# Mutating a nanobody against a fungal hydrophobin, one round at a time

Target, hydrophobin from Magnaporthaceae (possibly one domain of it), numbered from the first residue shown: MFKSTILALGAVALLGGQAAAFNTCEANRIYCGYELIEQPEPDRTLWTIRVNAALTRAGQTPITVDKQIQSRFRCNTDRVSLTFVNFCLSTPGSFCQPRDNQACNGIDSCCLPV

Starting nanobody, also numbered straight along the chain: DVQLVESGGGLVQPGGSLRLSCAASGDIFRIIFSGWYRQAPGKQRELVATIFGSGGTLYADSVKGRFTISRDNAKNTVYLQMNSLRPEDTAVYYCNALIKGSSGSIGPYWGQGTLVTVSS

Computed backbone of the complex, before any changes:
Amino acid sequence: MFKSTILALGAVALLGGQAAAFNTCEANRIYCGYELIEQPEPDRTLWTIRVNAALTRAGQTPITVDKQIQSRFRCNTDRVSLTFVNFCLSTPGSFCQPRDNQACNGIDSCCLPV
Amino acid sequence: DVQLVESGGGLVQPGGSLRLSCAASGDIFRIIFSGWYRQAPGKQRELVATIFGSGGTLYADSVKGRFTISRDNAKNTVYLQMNSLRPEDTAVYYCNALIKGSSGSIGPYWGQGTLVTVSS
Repeated sequence: MFKSTILALGAVALLGGQAAAFNTCEANRIYCGYELIEQPEPDRTLWTIRVNAALTRAGQTPITVDKQIQSRFRCNTDRVSLTFVNFCLSTPGSFCQPRDNQACNGIDSCCLPV
Repeated sequence: DVQLVESGGGLVQPGGSLRLSCAASGDIFRIIFSGWYRQAPGKQRELVATIFGSGGTLYADSVKGRFTISRDNAKNTVYLQMNSLRPEDTAVYYCNALIKGSSGSIGPYWGQGTLVTVSS
């Protein structure tokens, strides 16, 4: 399992915050919507479709930009489809924290109000 | 620790323009995303625009074509250019950002808000 395939390319060499694009996710890991959608095209469109499908399946309609970027999604075992977990902005002041935030667990995103 | 300071709010007539600024200072290693929320009296806070570290942008449907988010990385400043303003754009506008510091801290940060009033 290549957990850190992007890590070495994206973290150090990309001053200004750009990471390498990807079109599959790590099975069972939980992502913030923005971690998936901020890809360059065509991967942004791809991930936006998958995020919207997960929101629709979970009854999270109408779909808003907040729900697309500030919700948590589990990567399904097929590594391409997503399951909606929750919307972090349901708690005022809470944001979806990226997967590498140690205040969560360093591997899955979480919602934090601090 | 990071501080976000908004400026540029004020009173403007319908159809007018304003440019909001949000300057970030402090322990900034990487800005993951930044953007603008607004809250009108008695309403829920809503996202207006987001700019990602990659440069990609997203906008609320209510502001597409009228508002533009941009940034100046040298100044750690995010801008919201608001054109064709309408009375329903009246709100307190809050800058927000998710920023990783050099110390390894990651936190959401919010500004204090700047009032935009659109009325004739």

Nothing here was measured: the structures are models, and each verdict on binding is computed from how a structure prediction model rated the interface.

## 1. p.Phe52Arg + p.Gly56Met + p.Leu98Asn + p.Ile106Tyr

In the parent sequence, Phe52 (CDR2) lay against target Tyr34, Glu38 and Ile69, while Gly56 (CDR2) only grazed target Arg44. In CDR3, Leu98 rested on target Tyr34 and Ile106 on target Pro98 and Asn101. The mutant was a far poorer predicted binder, so the parent sequence stayed. The model settled on no reliable placement, leaving the new contacts unknown. Arg52 and Asn98 put polar groups where hydrophobic ones had packed, which may have contributed, but the four mutations can't be separated.

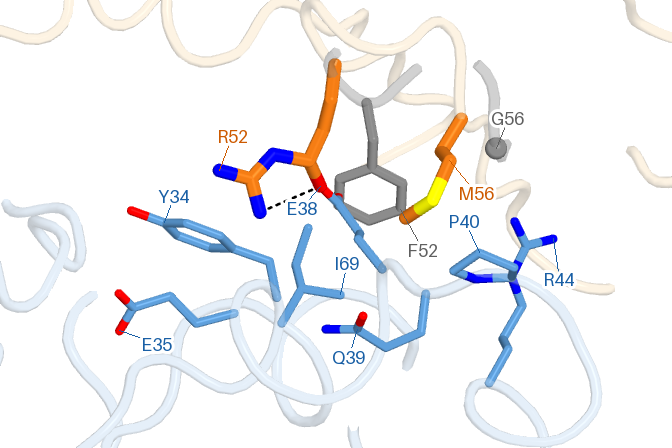
Close-up of p.Phe52Arg and p.Gly56Met near target Tyr34, Glu38, Arg44 and Ile69, with the old side chains gray, the new ones orange and the target's residues blue. In every panel, a dashed line is a polar contact in that particular model; the text follows the consensus of the predictions, so the two can differ.

## 2. p.Leu98Pro

This single mutation replaced the CDR3 leucine that touched target Tyr34. In the prediction it came out level with the parent sequence, which was kept. Pro98 held no lasting contact, and the whole pose shifted. Binder Phe33 reached target Ile69, and the backbones of Gly104 and Ile106 hydrogen-bonded to target Asn101 and Gln97. In exchange, Thr50 lost Ile69, Asn96 lost Phe95 and Ile106 lost its packing on Asn101. These gains and losses may roughly have cancelled out.

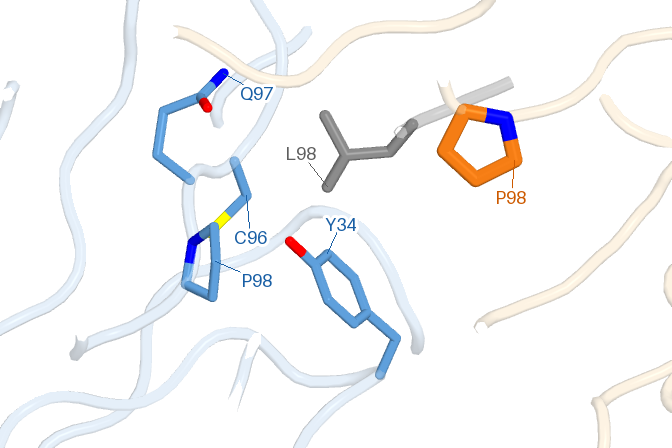
Close-up of p.Leu98Pro near target Tyr34, Cys96, Gln97 and Pro98.

## 3. p.Phe52Leu + p.Gly53Asp + p.Leu58Gln + p.Pro108Ala

Three of these sat in CDR2: Phe52 on target Tyr34, Glu38 and Ile69, Gly53 just within reach of Glu38, and Leu58 on target Val65. Pro108, in CDR3, covered target Phe95. The mutant came out behind in the prediction, and the parent sequence stayed. No dependable pose emerged, so the contacts can't be read. One plausible cost was Gln58, a polar side chain where leucine had met a valine, though the set doesn't show which mutation mattered.

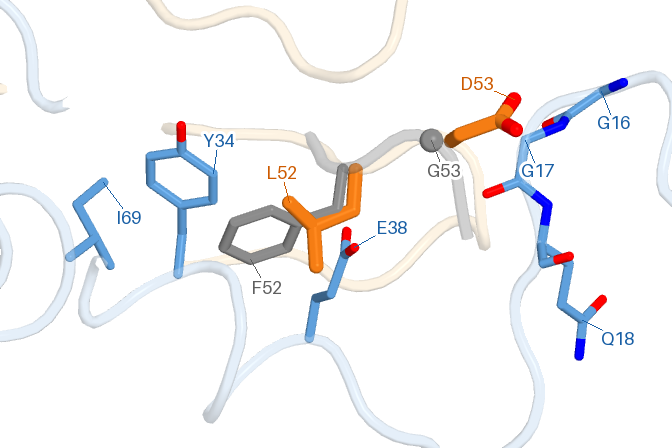
Close-up of p.Phe52Leu and p.Gly53Asp, laid onto the earlier design's pose, near target Tyr34, Glu38 and Ile69.

## 4. p.Phe52Leu

Here the CDR2 phenylalanine, still packed on target Tyr34, Glu38 and Ile69, was changed alone. The result was a far better predicted binder, and this mutant became the new parent sequence. Leu52 packed on target Ile37 and Glu38, giving up Tyr34 and Ile69. The contact list alone doesn't explain so large a gain; perhaps a smaller side chain that was still hydrophobic simply fitted better.

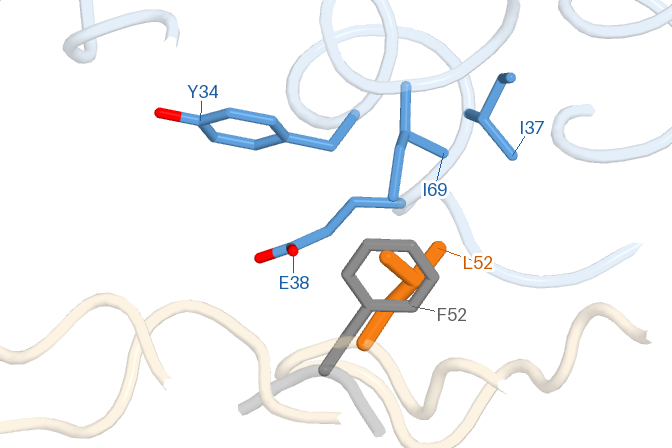
Close-up of p.Phe52Leu near target Tyr34, Ile37, Glu38 and Ile69.

## 5. p.Leu52Tyr

The same position was changed again, replacing the leucine that now sat on target Ile37 and Glu38. This mutant fell far behind in the prediction, and Leu52 was retained. The model gave no trustworthy placement for Tyr52. Its bulk is a reasonable suspect, since the similarly large Phe52 had also been less favored than leucine.

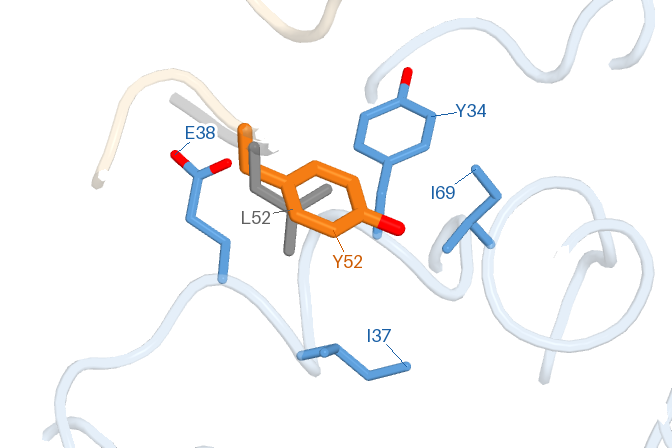
Close-up of p.Leu52Tyr, laid onto the earlier design's pose, near target Tyr34, Ile37, Glu38 and Ile69.

## 6. p.Phe33Met + p.Leu52Glu + p.Gly53Tyr + p.Lys100Phe

Phe33 (CDR1) packed on target Tyr34 and Phe95, and Leu52 on target Ile37 and Glu38. The backbone of Gly53 hydrogen-bonded to Glu38, and binder Lys100 (CDR3) formed a salt bridge with target Asp100. With all four changed, the mutant was a far poorer predicted binder and was dropped. Its pose was too uncertain to list contacts. Phe100 has no charge with which to keep the salt bridge, a likely loss, but only one of several possible causes.

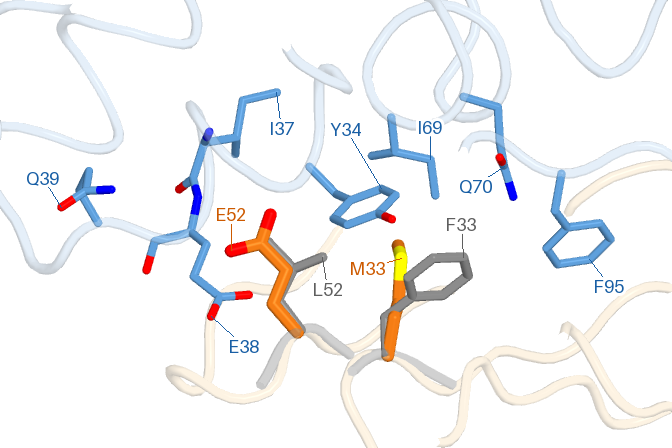
Close-up of p.Leu52Glu and p.Phe33Met, laid onto the earlier design's pose, near target Tyr34, Ile37, Glu38 and Phe95.

## 7. p.Arg30Ser + p.Gly53Ala + p.Gly56Thr + p.Leu58Tyr

Arg30 (CDR1) and Gly56 made only marginal contact, with target Asp100 and Arg44 respectively. Gly53 gave its backbone hydrogen bond to Glu38, and Leu58 covered Val65. By prediction the mutant was far behind, so the parent sequence carried on. Ser30 touched nothing steadily, Ala53 kept the backbone bond, Thr56 packed on Arg44, and Tyr58 reached both Ile37 and Val65. Binder Tyr37 also gained Leu89 and Phe95, while Ser54 bonded to Glu38 through its backbone instead of its side chain. Leu52 lost Ile37 and Leu98 lost Tyr34. Those lost hydrophobic contacts may have hurt, but the contacts don't account for the size of the drop.

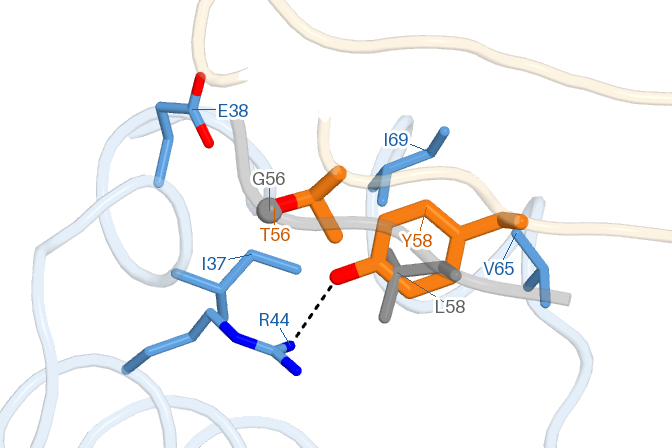
Close-up of p.Leu58Tyr and p.Gly56Thr near target Ile37, Glu38, Arg44 and Val65.

## 8. p.Leu98Glu

Leu98, on target Tyr34, was replaced by an acid. The prediction made this a far poorer binder, and leucine stayed. Glu98 hydrogen-bonded to target Gln97 but lost Tyr34. Nearby, Tyr37 gained Phe95 but lost its hydrogen bond to Asp66, and the Ser54 side chain let go of the Glu38 backbone. Putting a charge in place of a hydrophobic side chain was probably unfavorable here.

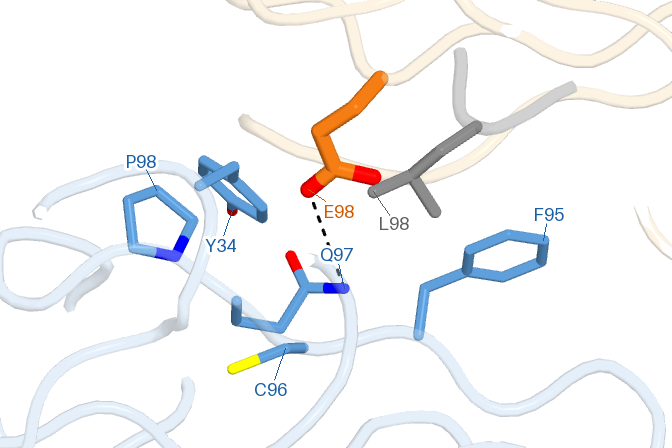
Close-up of p.Leu98Glu near target Tyr34, Phe95, Gln97 and Pro98.

## 9. p.Ile32Leu + p.Phe33Met + p.Leu52Phe + p.Ser105Lys

Ile32 (CDR1) packed on target Tyr34, Phe33 on Tyr34 and Phe95, and Leu52 on Ile37 and Glu38; Ser105 (CDR3) had no steady contact. This mutant too came out behind in the prediction, though not by the widest margin, and was not carried forward. Leu32 slipped to a glancing touch on Glu38, Met33 kept both its partners, Phe52 returned to Tyr34, Glu38 and Ile69, and Lys105 found nothing. Tyr37 exchanged its Asp66 hydrogen bond for packing on Leu89, Ser54 switched from side-chain to backbone bonding with Glu38, and the Ile106 backbone bonded to Asn101. The bulkier Phe52 may have contributed, in line with mutant 4.

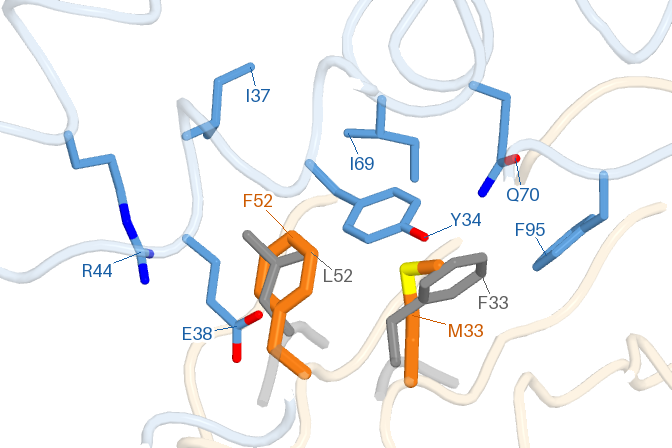
Close-up of p.Leu52Phe and p.Phe33Met near target Tyr34, Glu38, Ile69 and Phe95.

## 10. p.Leu52Asp + p.Gly56Val + p.Leu58Met + p.Tyr59His

All four lay in or beside CDR2. Leu52 packed on target Ile37 and Glu38 and Leu58 on Val65, while Gly56 and Tyr59 had only slight contact with Arg44 and Val65. The mutant was a far poorer predicted binder, leaving the parent sequence in place, and no reliable pose came with it. Asp52 would have brought a negative charge towards Glu38, so repulsion is a fair guess, though not an isolated cause.

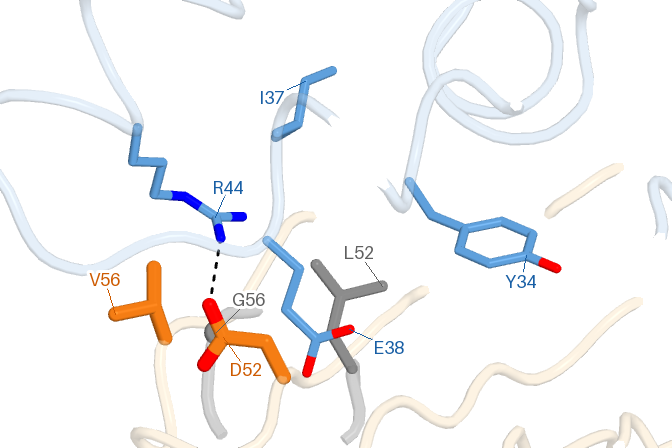
Close-up of p.Leu52Asp and p.Gly56Val near target Tyr34, Ile37, Glu38 and Arg44.

## 11. p.Gly56Ser + p.Thr57Pro + p.Leu58Glu + p.Ile106Gly

Gly56 brushed target Arg44, Thr57 had no steady contact, Leu58 packed on Val65, and Ile106 covered Pro98 and Asn101. Again the prediction put the mutant far behind, and the parent sequence was unchanged. The binding pose was not resolved with any confidence. Gly106 has no side chain to cover Pro98 and Asn101, which may be part of the loss.

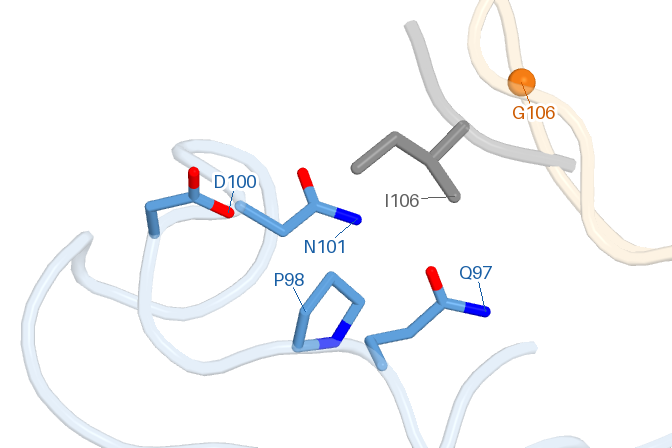
Close-up of p.Ile106Gly, laid onto the earlier design's pose, near target Gln97, Pro98, Asp100 and Asn101.

## 12. p.Leu98Pro

This repeated the mutation of mutant 2, now with Leu52 in the background; Leu98 still sat on target Tyr34. This time it was a far poorer predicted binder, and Leu98 was kept. The model offered no firm pose, so the contacts can't explain the drop. Since the same mutation had been neutral beside Phe52, its effect evidently depended on the surrounding sequence.

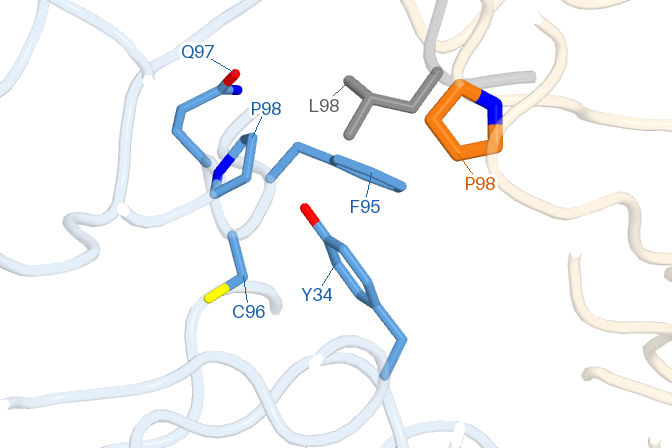
Close-up of p.Leu98Pro near target Tyr34, Phe95, Gln97 and Pro98.

## 13. p.Leu58Ile

Leu58 packed on target Val65, and isoleucine is a close relative of the same size. Even so, the mutant came out far behind in the prediction and was set aside. Ile58 kept Val65; the only other listed change was Ser54 bonding to Glu38 through its backbone rather than its side chain. The contacts don't explain the result, though the different branching of isoleucine may have fitted less well.

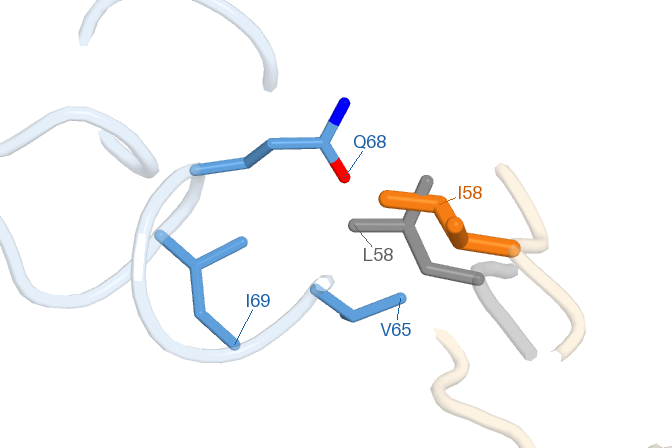
Close-up of p.Leu58Ile near target Val65, Gln68 and Ile69.

## 14. p.Phe33Trp + p.Gly53Asp + p.Gly56Leu + p.Lys100Arg

Phe33 packed on target Tyr34 and Phe95, Gly53 used its backbone to bond Glu38, Gly56 just met Arg44, and Lys100 was paired with Asp100. The mutant came out far ahead in the prediction and became the parent sequence. Trp33 kept both partners and added Gln70, Asp53 kept the backbone bond, Leu56 packed on Arg44, and Arg100 preserved the salt bridge. Tyr37 gained Phe95, Leu52 traded Ile37 for Tyr34, Ser54 moved to backbone bonding with Glu38, and Leu98 loosened from Tyr34. Tryptophan's larger aromatic surface may have helped, but the credit belongs to the set.

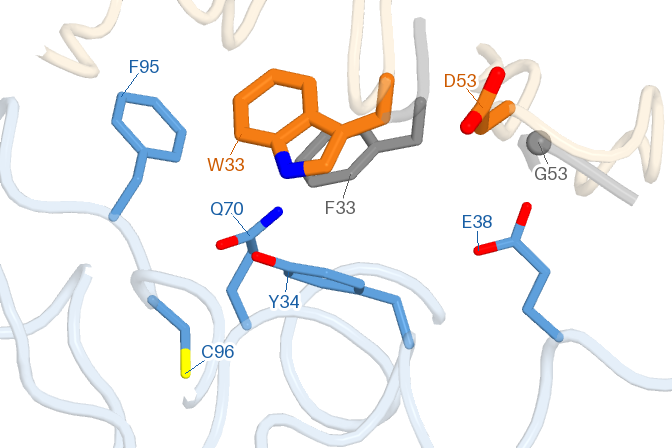
Close-up of p.Phe33Trp and p.Gly53Asp near target Tyr34, Glu38, Gln70 and Phe95.

## 15. p.Trp33Arg

Trp33, on target Tyr34, Gln70 and Phe95, was changed alone. It was a far poorer predicted binder, so tryptophan stayed. Arg33 held on to Phe95 only. Losing aromatic surface and gaining a charge probably suited this largely aromatic spot badly.

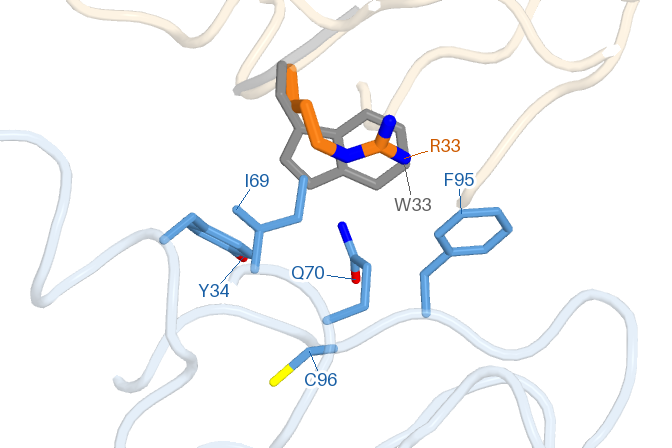
Close-up of p.Trp33Arg near target Tyr34, Ile69, Gln70 and Phe95.

## 16. p.Asp53Pro + p.Tyr59Phe + p.Leu98Ile + p.Arg100Phe

Asp53 bonded to Glu38 through its backbone, Tyr59 skimmed Val65, Leu98 had light contact with target Tyr34, Cys96, Gln97 and Pro98, and Arg100 formed the salt bridge with Asp100. The prediction placed this mutant far behind, and the parent sequence stood. No credible pose was available. As in mutant 6, Phe100 could not have kept the salt bridge, a possible but unisolated cause.

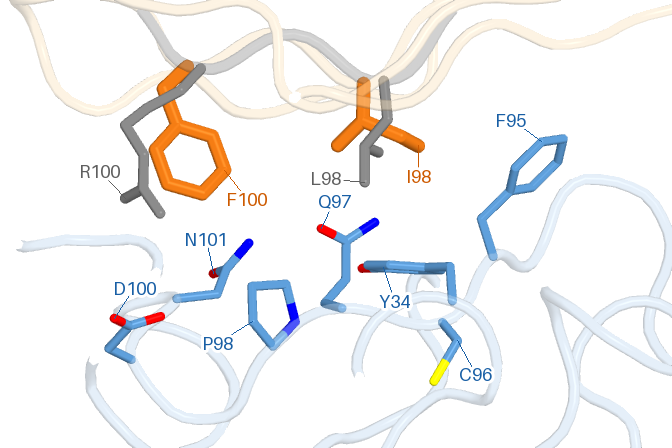
Close-up of p.Leu98Ile and p.Arg100Phe near target Tyr34, Gln97, Pro98 and Asp100.

## The best design and what this target wants

Mutant 14 was the overall best, a far better predicted binder than the starting nanobody. It carries p.Phe33Trp + p.Phe52Leu + p.Gly53Asp + p.Gly56Leu + p.Lys100Arg.

Final sequence: DVQLVESGGGLVQPGGSLRLSCAASGDIFRIIWSGWYRQAPGKQRELVATILDSGLTLYADSVKGRFTISRDNAKNTVYLQMNSLRPEDTAVYYCNALIRGSSGSIGPYWGQGTLVTVSS

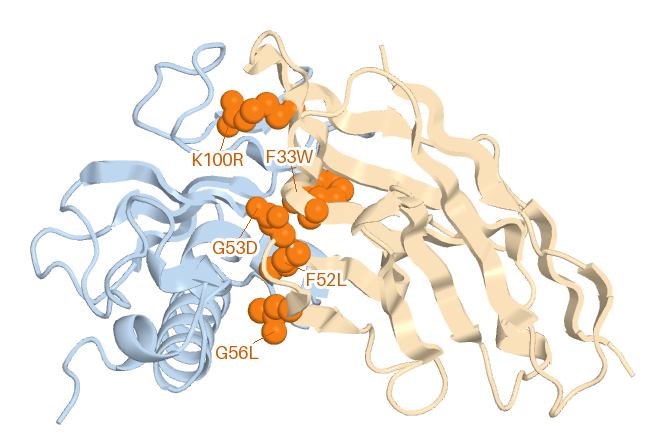
The whole final complex, with the target pale blue, the binder pale orange and the side chains that differ from the start shown as orange spheres.

The predictions favor a hydrophobic, partly aromatic binder surface over target Tyr34, Ile69, Val65 and Phe95, with polar contacts at its edges.

Position 52 gave the clearest lesson: leucine beat phenylalanine and tyrosine in single swaps, and the sets bringing in Arg, Asp or Glu all lost. Position 33 wants a large aromatic: arginine alone was costly, and methionine appeared only in losing sets, but tryptophan's edge over phenylalanine was never isolated. Leucine is the safest choice at 58, where even isoleucine lost badly, and at 98, where glutamate lost and proline was tolerated only beside Phe52.

At 100, a positive side chain suits target Asp100; both sets with phenylalanine lost, while Lys and Arg were never compared alone. Ile106 and Pro108 are best kept, although their replacements were tested only in groups. Position 53 can bond Glu38 through its backbone as Gly, Ala or Asp. Leu56 packs on Arg44 in the best design, but its own contribution is unknown.

What to avoid, then, is bulk or charge at 52, charge at 33 or 98, and the assumption that a conservative swap, or one that was harmless in an earlier background, will be harmless again.